# Reshaping a minibinder against ATP synthase subunit delta

A threonine sits at the start of a helix in bacterial ATP synthase subunit delta, just after an aspartate and a proline. Around it lies the target site, a strip of hydrophobic side chains edged with charges. The binder is a helical protein of 69 residues.

Target sequence: MANLSSQKYSNIARPYALAAFEVASKKQQLAEWKAFLDSASDIANDPTVSKLLTNPEMTAQRLNALFSEVLASLLDDERRNFLRLLAQNQRLMVLPEIAELYRAYLAKLEKISSVRIITAIEITNEIKQNLARALTKRMQREVTIECEINPSILGGAIIHIGDRVIDGSIRGKLTRLYTNLTS

Starting binder: MSEKEKIRRRATILTKLMMYAERKIEEGDEYIDDGKELKRLLEKNLRKLRKNNPAVYREFLKIYAEAQQ

The predicted pose of the binder on its target:
């Protein structure tokens, strides 16, 4: 798909992608919606279908029938309604951008659900599990914890959540104190 | 995604589209003309694929033949 076409539809696609992601999150069907949107995007990107999407003789009803039958194994009532809404609003050609945004939202969720913890010494599996439980409760989502040992932090922990860093190490505390005393 | 997976996905969609078109023609309902037009367009694009992207074309033939069993 050409980059210019993708850029043209991004603003139109965003509300649909957000709605899909919200429904999928609420129903705990993030993977099912991904499969549905990826397949729907593949149909919309097919050169034959792309011609039909721009054909003024193709009604919303006819396009909805095509997409719904080809995607039948991936549909439930909500995904069927999603297709019908896009067809009625003449927005089926936006499906590739919707799928792209949805995948970006999934990638972001995975990133902020991935926690890397750096400690000066190895922690026990019990402590690791307690940390996972506490973080899951605090962040209100299941997290994956990766532990790393770096004795140079002297003690405490450095916690990475996506791009965010919480530096609770003894090294970090001493560095900040030094900086404050010399400024 | 691997190149092999991309080829399989494209070929799978082509197979589903062809089968949809053939079903509409066979059923003879209000969508019969849609089926005929879709099949004609798919065959035109498949001739282009045979020349321009034979890997996808061959995978389509394989998947389509399996679906006919």
């Amino acid at each position: 798909m050409a980059n210019l076409s993708s850029q043209k539809y991004s603003n139109i696609a965003r509300p649909y992608a957000l709605a899909a992601f919200e429904v999928a999150s609420k129903k705990q069907q993030l993977a099912e919606w991904k499969a549905f949107l990826d397949s729907a995007s593949d149909i919309a990107n097919d050169p034959t279908v792309s011609k039909l999407l721009t054909n003024p003789e193709m009604t919303a009803q006819r396009l909805n029938a095509l997409f719904s039958e080809v995607l039948a194994s991936l549909l439930d009532d909500e995904r069927r309604n999603f297709l019908r809404l896009l067809a009625q609003n003449q927005r089926l050609m936006v499906l590739p951008e919707i799928a792209e945004l949805y995948r970006a939202y999934l990638a972001k969720l995975e990133k902020i659900s991935s926690v890397r913890i750096i400690t000066a010494i190895e922690i026990t599996n019990e402590i690791k599990q307690n940390l996972a439980r506490a973080l899951t409760k605090r962040m209100q989502r299941e997290v994956t914890i990766e532990c790393e040992i770096n004795p140079s932090i002297l003690g405490g922990a450095i916690i990475h959540i996506g791009d965010r860093v919480i530096d609770g190490s003894i090294r970090g505390k001493l560095t900040r104190l030094y900086t404050n005393l010399t400024s | 995604m691997s190149e092999k997976e991309k080829i399989r996905r494209r070929a799978t969609i082509l197979t589903k589209l062809m089968m949809y078109a053939e079903r509409k023609i066979e059923e003879g309902d209000e969508y019969i003309d849609d089926g005929k037009e879709l099949k004609r367009l798919l065959e035109k694009n498949l001739r282009k694929l045979r020349k321009n992207n034979p890997a996808v074309y061959r995978e389509f033939l394989k998947i389509y033949a399996e679906a006919q069993q």

All structures and effects here are computed rather than measured, with each outcome drawn from a comparison of predicted interfaces. Every step makes its swaps in the binder, working from the best design so far.

## The middle of the interface

Step 1 swaps Leu17 to Ile and Leu41 to Glu. Leu17, in the first helix, rests against the target's Asp46 and Val49, while Leu41, in the second, touches that threonine, Thr48. The variant comes out behind in the prediction. Ile17 meets target Val70 instead and Glu41 forms a salt bridge with target Lys51, but the binder's Tyr20 and Tyr31 lose their respective contacts with target Val70 and Gln61. The new charge pair may not repay the disturbed packing.

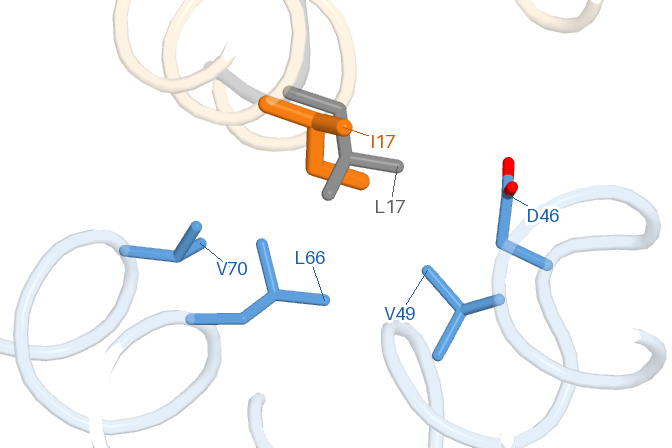
Leu17 to Ile, with the old side chain in gray, the new one in orange, and target Asp46, Val49, Leu66 and Val70 in blue. The close-ups each come from a single predicted structure, whose polar contacts are dashed; only those that persist from model to model count as bonds in the text.

Step 2 changes Leu41 to Phe and Leu42 to Glu, both leucines lying against target Thr48. This design falls far behind, and the prediction cannot place it reliably. A bulky ring may crowd the threonine, or the glutamate may be repelled by target Asp46.

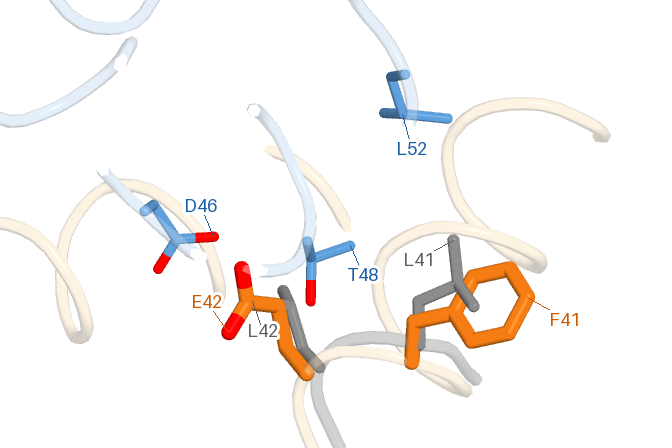
Leu41 to Phe and Leu42 to Glu, beside target Asp46, Thr48 and Leu52.

## The early first helix and the threonine's surroundings

Step 3 swaps Lys6 to Tyr, at a first-helix position with no lasting target contact. The prediction puts it ahead, so Tyr6 is kept. The tyrosine finds no steady partner either, which leaves the gain unexplained by contacts.

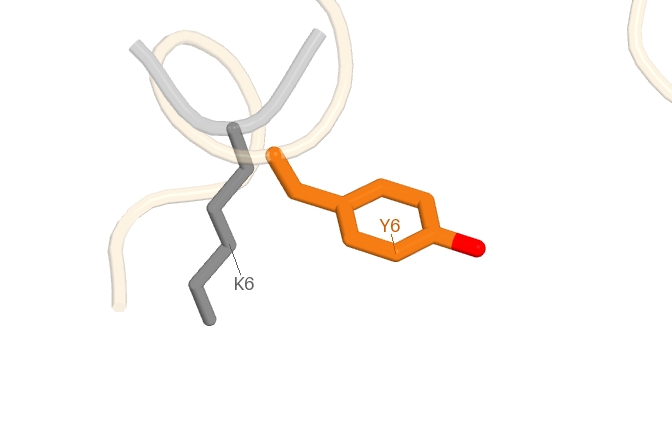
Lys6 to Tyr, with no target residue near enough to draw.

Step 4 combines Tyr6 to Lys, Ile13 to Ala and Asn45 to Lys. Tyr6 stands clear of the target, Ile13 touches its Asp42 and Ile43, and Asn45, in the second helix, hydrogen-bonds to its Thr48. The combination lands far behind, without a dependable pose. Losing that hydrogen bond could contribute, but the swaps cannot be judged separately.

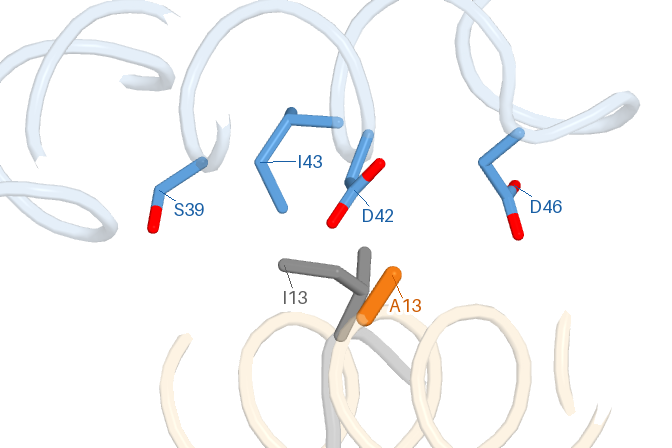
Ile13 to Ala, facing target Ser39, Asp42, Ile43 and Asp46.

Step 5 swaps Asn45 to Gln, at the hydrogen bond to target Thr48, and Ile63 to Leu, at a third-helix position with no steady contact. The pair comes out ahead, and both are carried forward. Gln45 hydrogen-bonds to target Asp46 as well as Thr48 and leans on Pro47, which the binder's Arg10 now also touches. Glutamine's longer reach is a plausible cause, although Leu63 may share the credit.

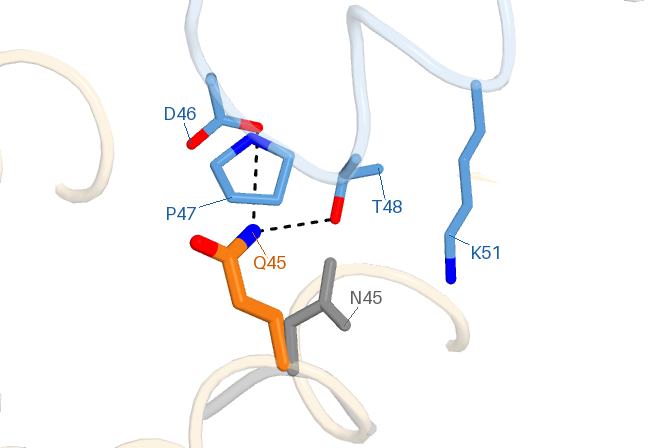
Asn45 to Gln, near target Asp46, Pro47, Thr48 and Lys51.

Step 6 brings Leu14 to Asn, Asp34 to Asn and Leu42 to Tyr. On the target, Leu14 grazes Asp46, Asp34 makes a salt bridge with Arg62, and Leu42 touches Thr48. The result trails by a wide margin. Tyr42 stays on Thr48 and hydrogen-bonds to Asp46, but Asn34 only brushes Arg62, and Asn14 adds nothing new. The lost salt bridge may matter, as may a polar residue where leucine could have supported the fold.

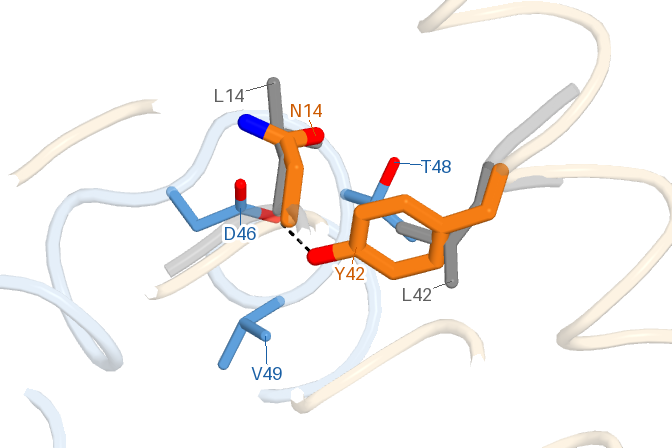
Leu42 to Tyr and Leu14 to Asn, with target Asp46, Thr48 and Val49.

## The two ends of the first helix

Step 7 swaps Arg9 to Gly, where the arginine forms a salt bridge with target Asp42. This single change leaves the design far behind in the prediction. Gly9 has no steady contact, and a hydrogen bond gained between binder Tyr31 and target Gln61 does not compensate. The charge pair probably matters, and glycine may also loosen the helix.

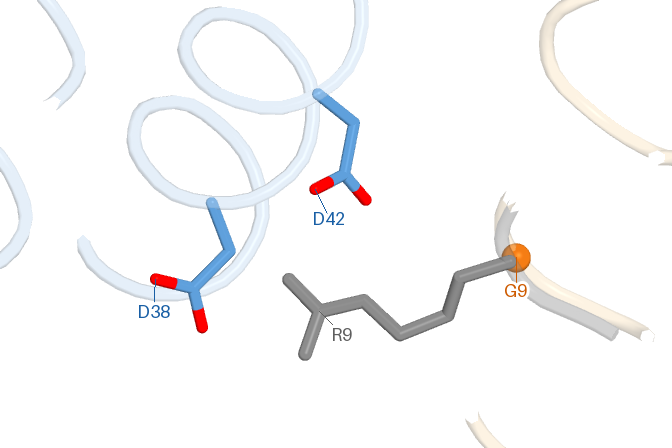
Arg9 to Gly, opposite target Asp38 and Asp42.

Step 8 joins Leu14 to Asn with Tyr20 to Asn and Lys24 to Tyr. Leu14 skims target Asp46, Tyr20 lies across target Leu66, Glu69 and Val70, and Lys24 pairs with that glutamate. The variant comes out far behind, its placement uncertain. A small amide probably cannot cover the patch as a ring does, and tyrosine lacks lysine's charge.

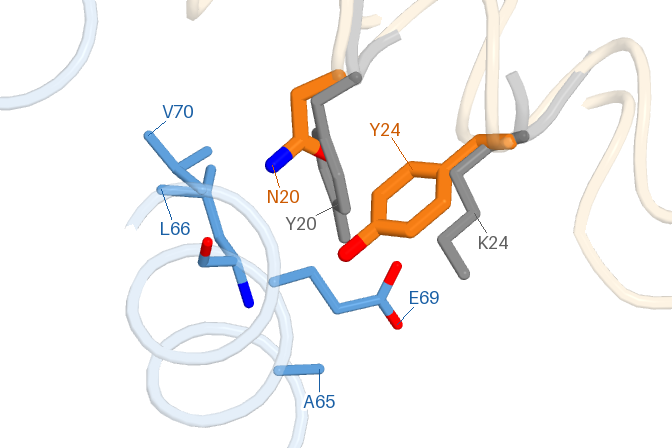
Tyr20 to Asn and Lys24 to Tyr, with the variant overlaid on the earlier pose beside target Ala65, Leu66, Glu69 and Val70.

Step 9 swaps Lys4 to Ala, near the start of the helix, where the lysine has no regular target partner. The prediction comes out about level, and Lys4 stays. Alanine makes no lasting contact either, suggesting that this position matters little to the interface.

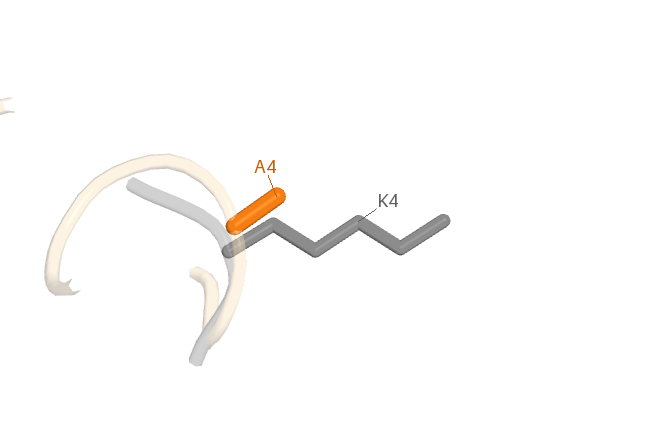
Lys4 to Ala, with no target residue close enough to show.

## Around the target's aspartates and proline

Step 10 swaps Arg10 to Glu and Glu37 to Tyr. Arg10 rests on target Pro47, while Glu37, in the second helix, has no steady contact. The design drops far behind. Tyr37 reaches target Leu52 and hydrogen-bonds to Asn55, but Glu10 leaves the proline, and binder Ile13 loses target Ile43. An acid may be unwelcome so near the target's aspartates, whatever the tyrosine adds.

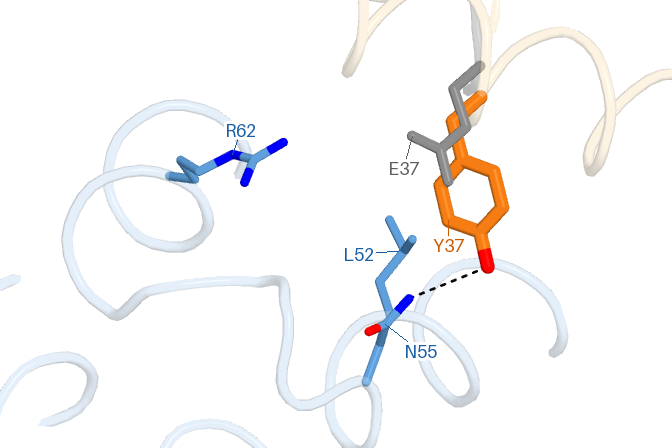
Glu37 to Tyr, near target Leu52, Asn55 and Arg62.

Step 11 changes Ile13 to His, Leu41 to His and Gln45 to Ala. Their target partners are Asp42 and Ile43 for the isoleucine, Thr48 for the leucine, and Asp46 through Thr48 for the glutamine. The prediction places this variant far behind and settles on no clear pose. Alanine cannot make glutamine's side-chain hydrogen bonds, and the polar histidine rings may fit poorly.

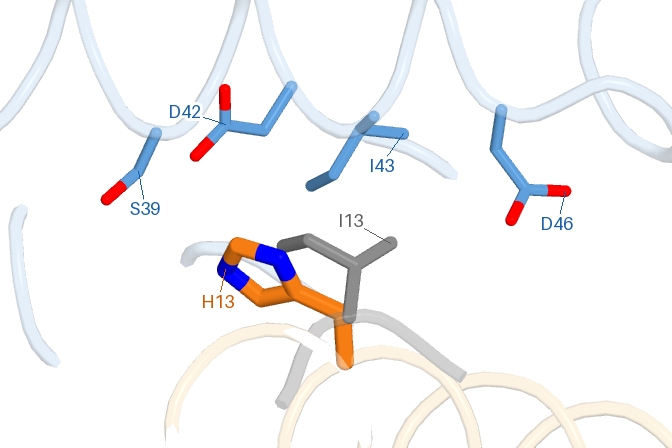
Ile13 to His, beside target Ser39, Asp42, Ile43 and Asp46.

Step 12 swaps Arg9 to His, at the salt bridge with target Asp42, and Leu42 to Arg, against target Thr48. It finishes far behind. The binder shifts, with His9 touching target Leu74 and Arg42 forming a salt bridge to target Asp46 and a hydrogen bond to Thr48. Packing on the target's Asp42, Pro47 and Val49 is lost, so the new bonds seem to come at the expense of the wider fit.

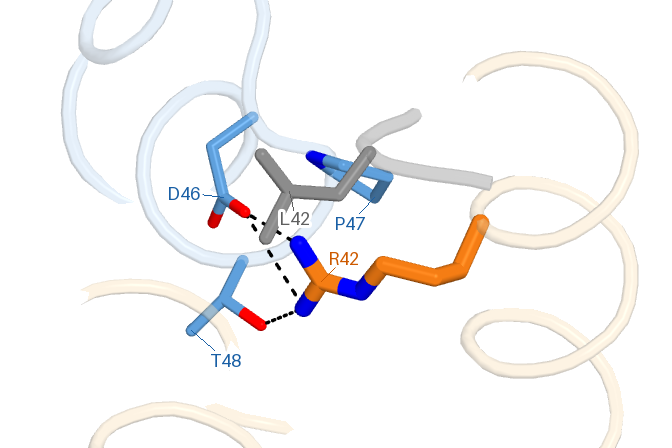
Leu42 to Arg near target Asp46, Pro47 and Thr48, with the old binder overlaid on the new pose.

## The hydrophobic strip and its rim

Step 13 swaps Leu38 to Val, in the second helix, where leucine lightly brushes target Thr48, Leu52 and Leu66. Neither version pulls clearly ahead, so Leu38 remains. Valine brushes the same residues, while the backbone of binder Leu41 gains a hydrogen bond to Thr48 and binder Arg10 leaves target Pro47. These small changes may offset each other.

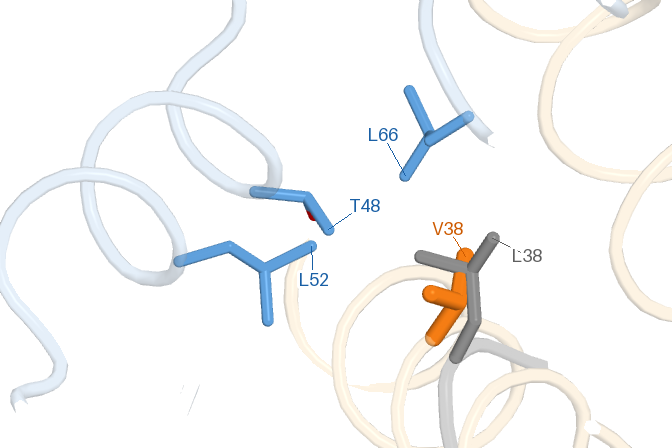
Leu38 to Val, among target Thr48, Leu52 and Leu66.

Step 14 swaps Lys24 to Arg, at the salt bridge with target Glu69. The two come out roughly even, and lysine is retained. Arginine makes the same bridge, so either positive side chain appears to serve.

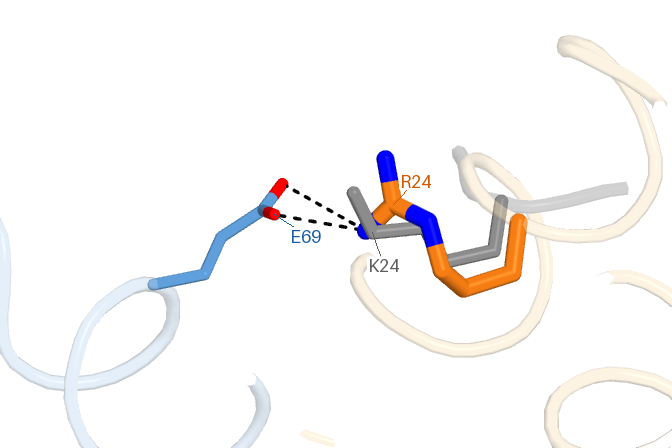
Lys24 to Arg, opposite target Glu69.

Step 15 combines Ile13 to Ala, Lys16 to Leu and Lys44 to Glu. Ile13 touches target Asp42 and Ile43, Lys16 lies on target Val70, and Lys44, in the second helix, has no steady partner. This variant comes out ahead and becomes the best design so far. Ala13 still touches Asp42, binder Leu17 takes up Ile43, Leu16 sits on Val70, and Glu44 makes no lasting contact.

Leucine plausibly suits a valine surface better than lysine does, and Glu44 may ease repulsion near target Lys51, which binder Lys48 no longer approaches. No swap is isolated, but Ala13, also part of step 4, is evidently tolerated in this company.

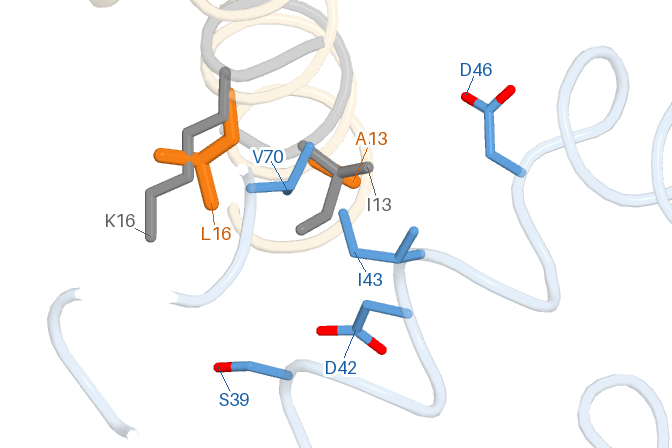
Ile13 to Ala and Lys16 to Leu, with target Ser39, Asp42, Ile43, Asp46 and Val70.

## The flanks of the site

Step 16 swaps Arg10 to Phe, Leu42 to Arg and Gln45 to His. Arg10 touches target Pro47, Leu42 touches target Thr48, and Gln45 hydrogen-bonds to that threonine and target Asp46. The design ends up far behind, with no trustworthy pose. These bulky replacements may disrupt the close fit around the start of the target helix.

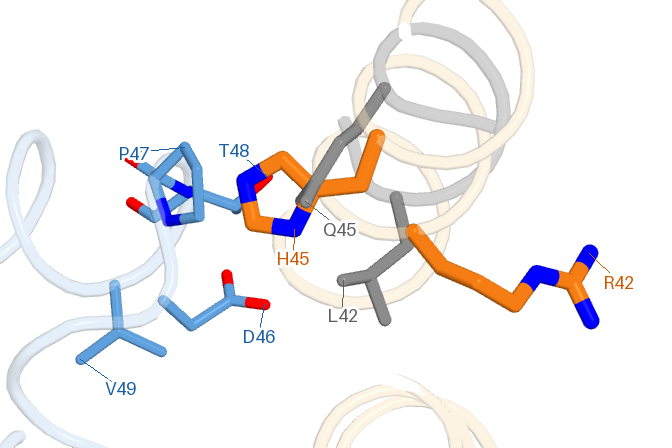
Gln45 to His and Leu42 to Arg, with the variant overlaid on the earlier pose near target Asp46, Pro47, Thr48 and Val49.

Step 17 changes Tyr20 to Phe and, in the binder's loop, Glu30 to Lys and Tyr31 to His. Tyr20 covers target Leu66, Glu69 and Val70, Glu30 grazes target Gln61, and Tyr31 rests on target Arg62 and Ala65. In the prediction, the variant falls behind. Phe20 keeps the same partners, whereas neither new loop residue holds a contact, making the loop the likelier source of the loss.

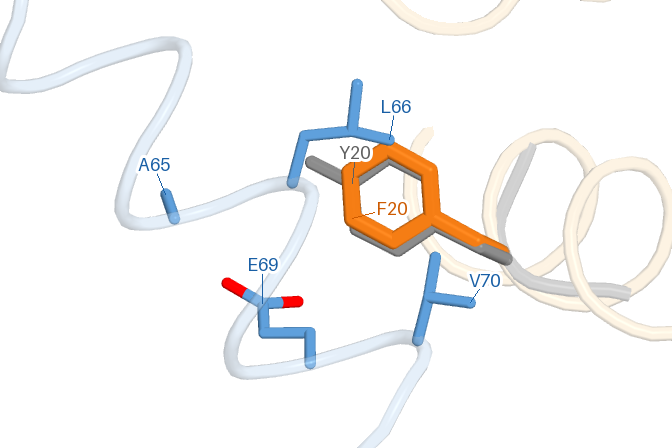
Tyr20 to Phe, over target Ala65, Leu66, Glu69 and Val70.

Step 18 swaps Arg9 to Glu and Leu38 to Met. Arg9 pairs with target Asp42 while lying near target Arg103, and Leu38 skims target Thr48, Leu52 and Leu66. The pair comes out far behind and cannot be placed with confidence. Methionine's part is unknown, but repulsion between Glu9 and Asp42 is plausible, and every variant lacking Arg9 fares poorly.

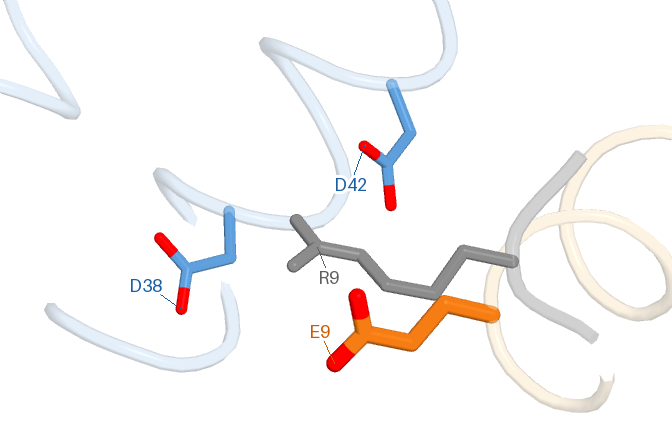
Arg9 to Glu, facing target Asp38 and Asp42.

## The whole interface

The best design overall comes from step 15 and carries Tyr6, Ala13, Leu16, Glu44, Gln45 and Leu63. It comes out far ahead of the start in the prediction, with a confidently modelled interface.

Final binder: MSEKEYIRRRATALTLLMMYAERKIEEGDEYIDDGKELKRLLEEQLRKLRKNNPAVYREFLKLYAEAQQ

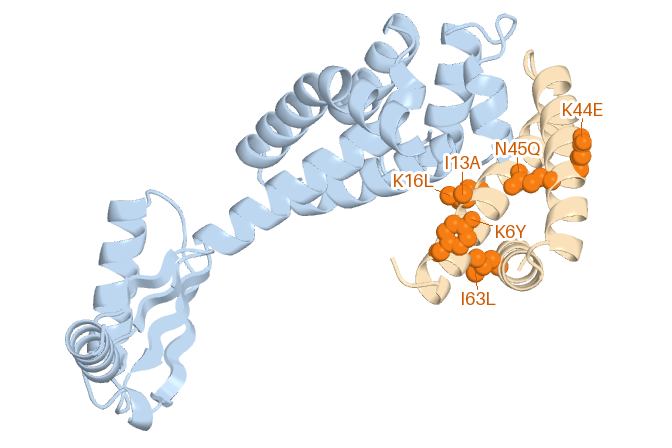
The final complex, with the target in pale blue, the binder in pale orange, and side chains that differ from the start as orange spheres.

The predictions favor a hydrophobic middle: binder Leu16 on target Val70, Leu17 against target Ile43 and Val49, an aromatic ring at position 20 over target Leu66, and leucines at 41 and 42 on target Thr48. Beside these, they favor glutamine at 45, long enough to hydrogen-bond to both Asp46 and Thr48 of the target.

At the edges, the favored design sets Arg9 against target Asp42, Arg10 on target Pro47, lysine or arginine at 24 against target Glu69, and Tyr31 and Asp34 against target Arg62. The clearest thing to avoid is removing Arg9. With less certainty, since the swaps come in groups, the predictions also disfavor charged or aromatic replacements at 41 and 42, a small polar residue at 20, and giving up the contacts with target Arg62.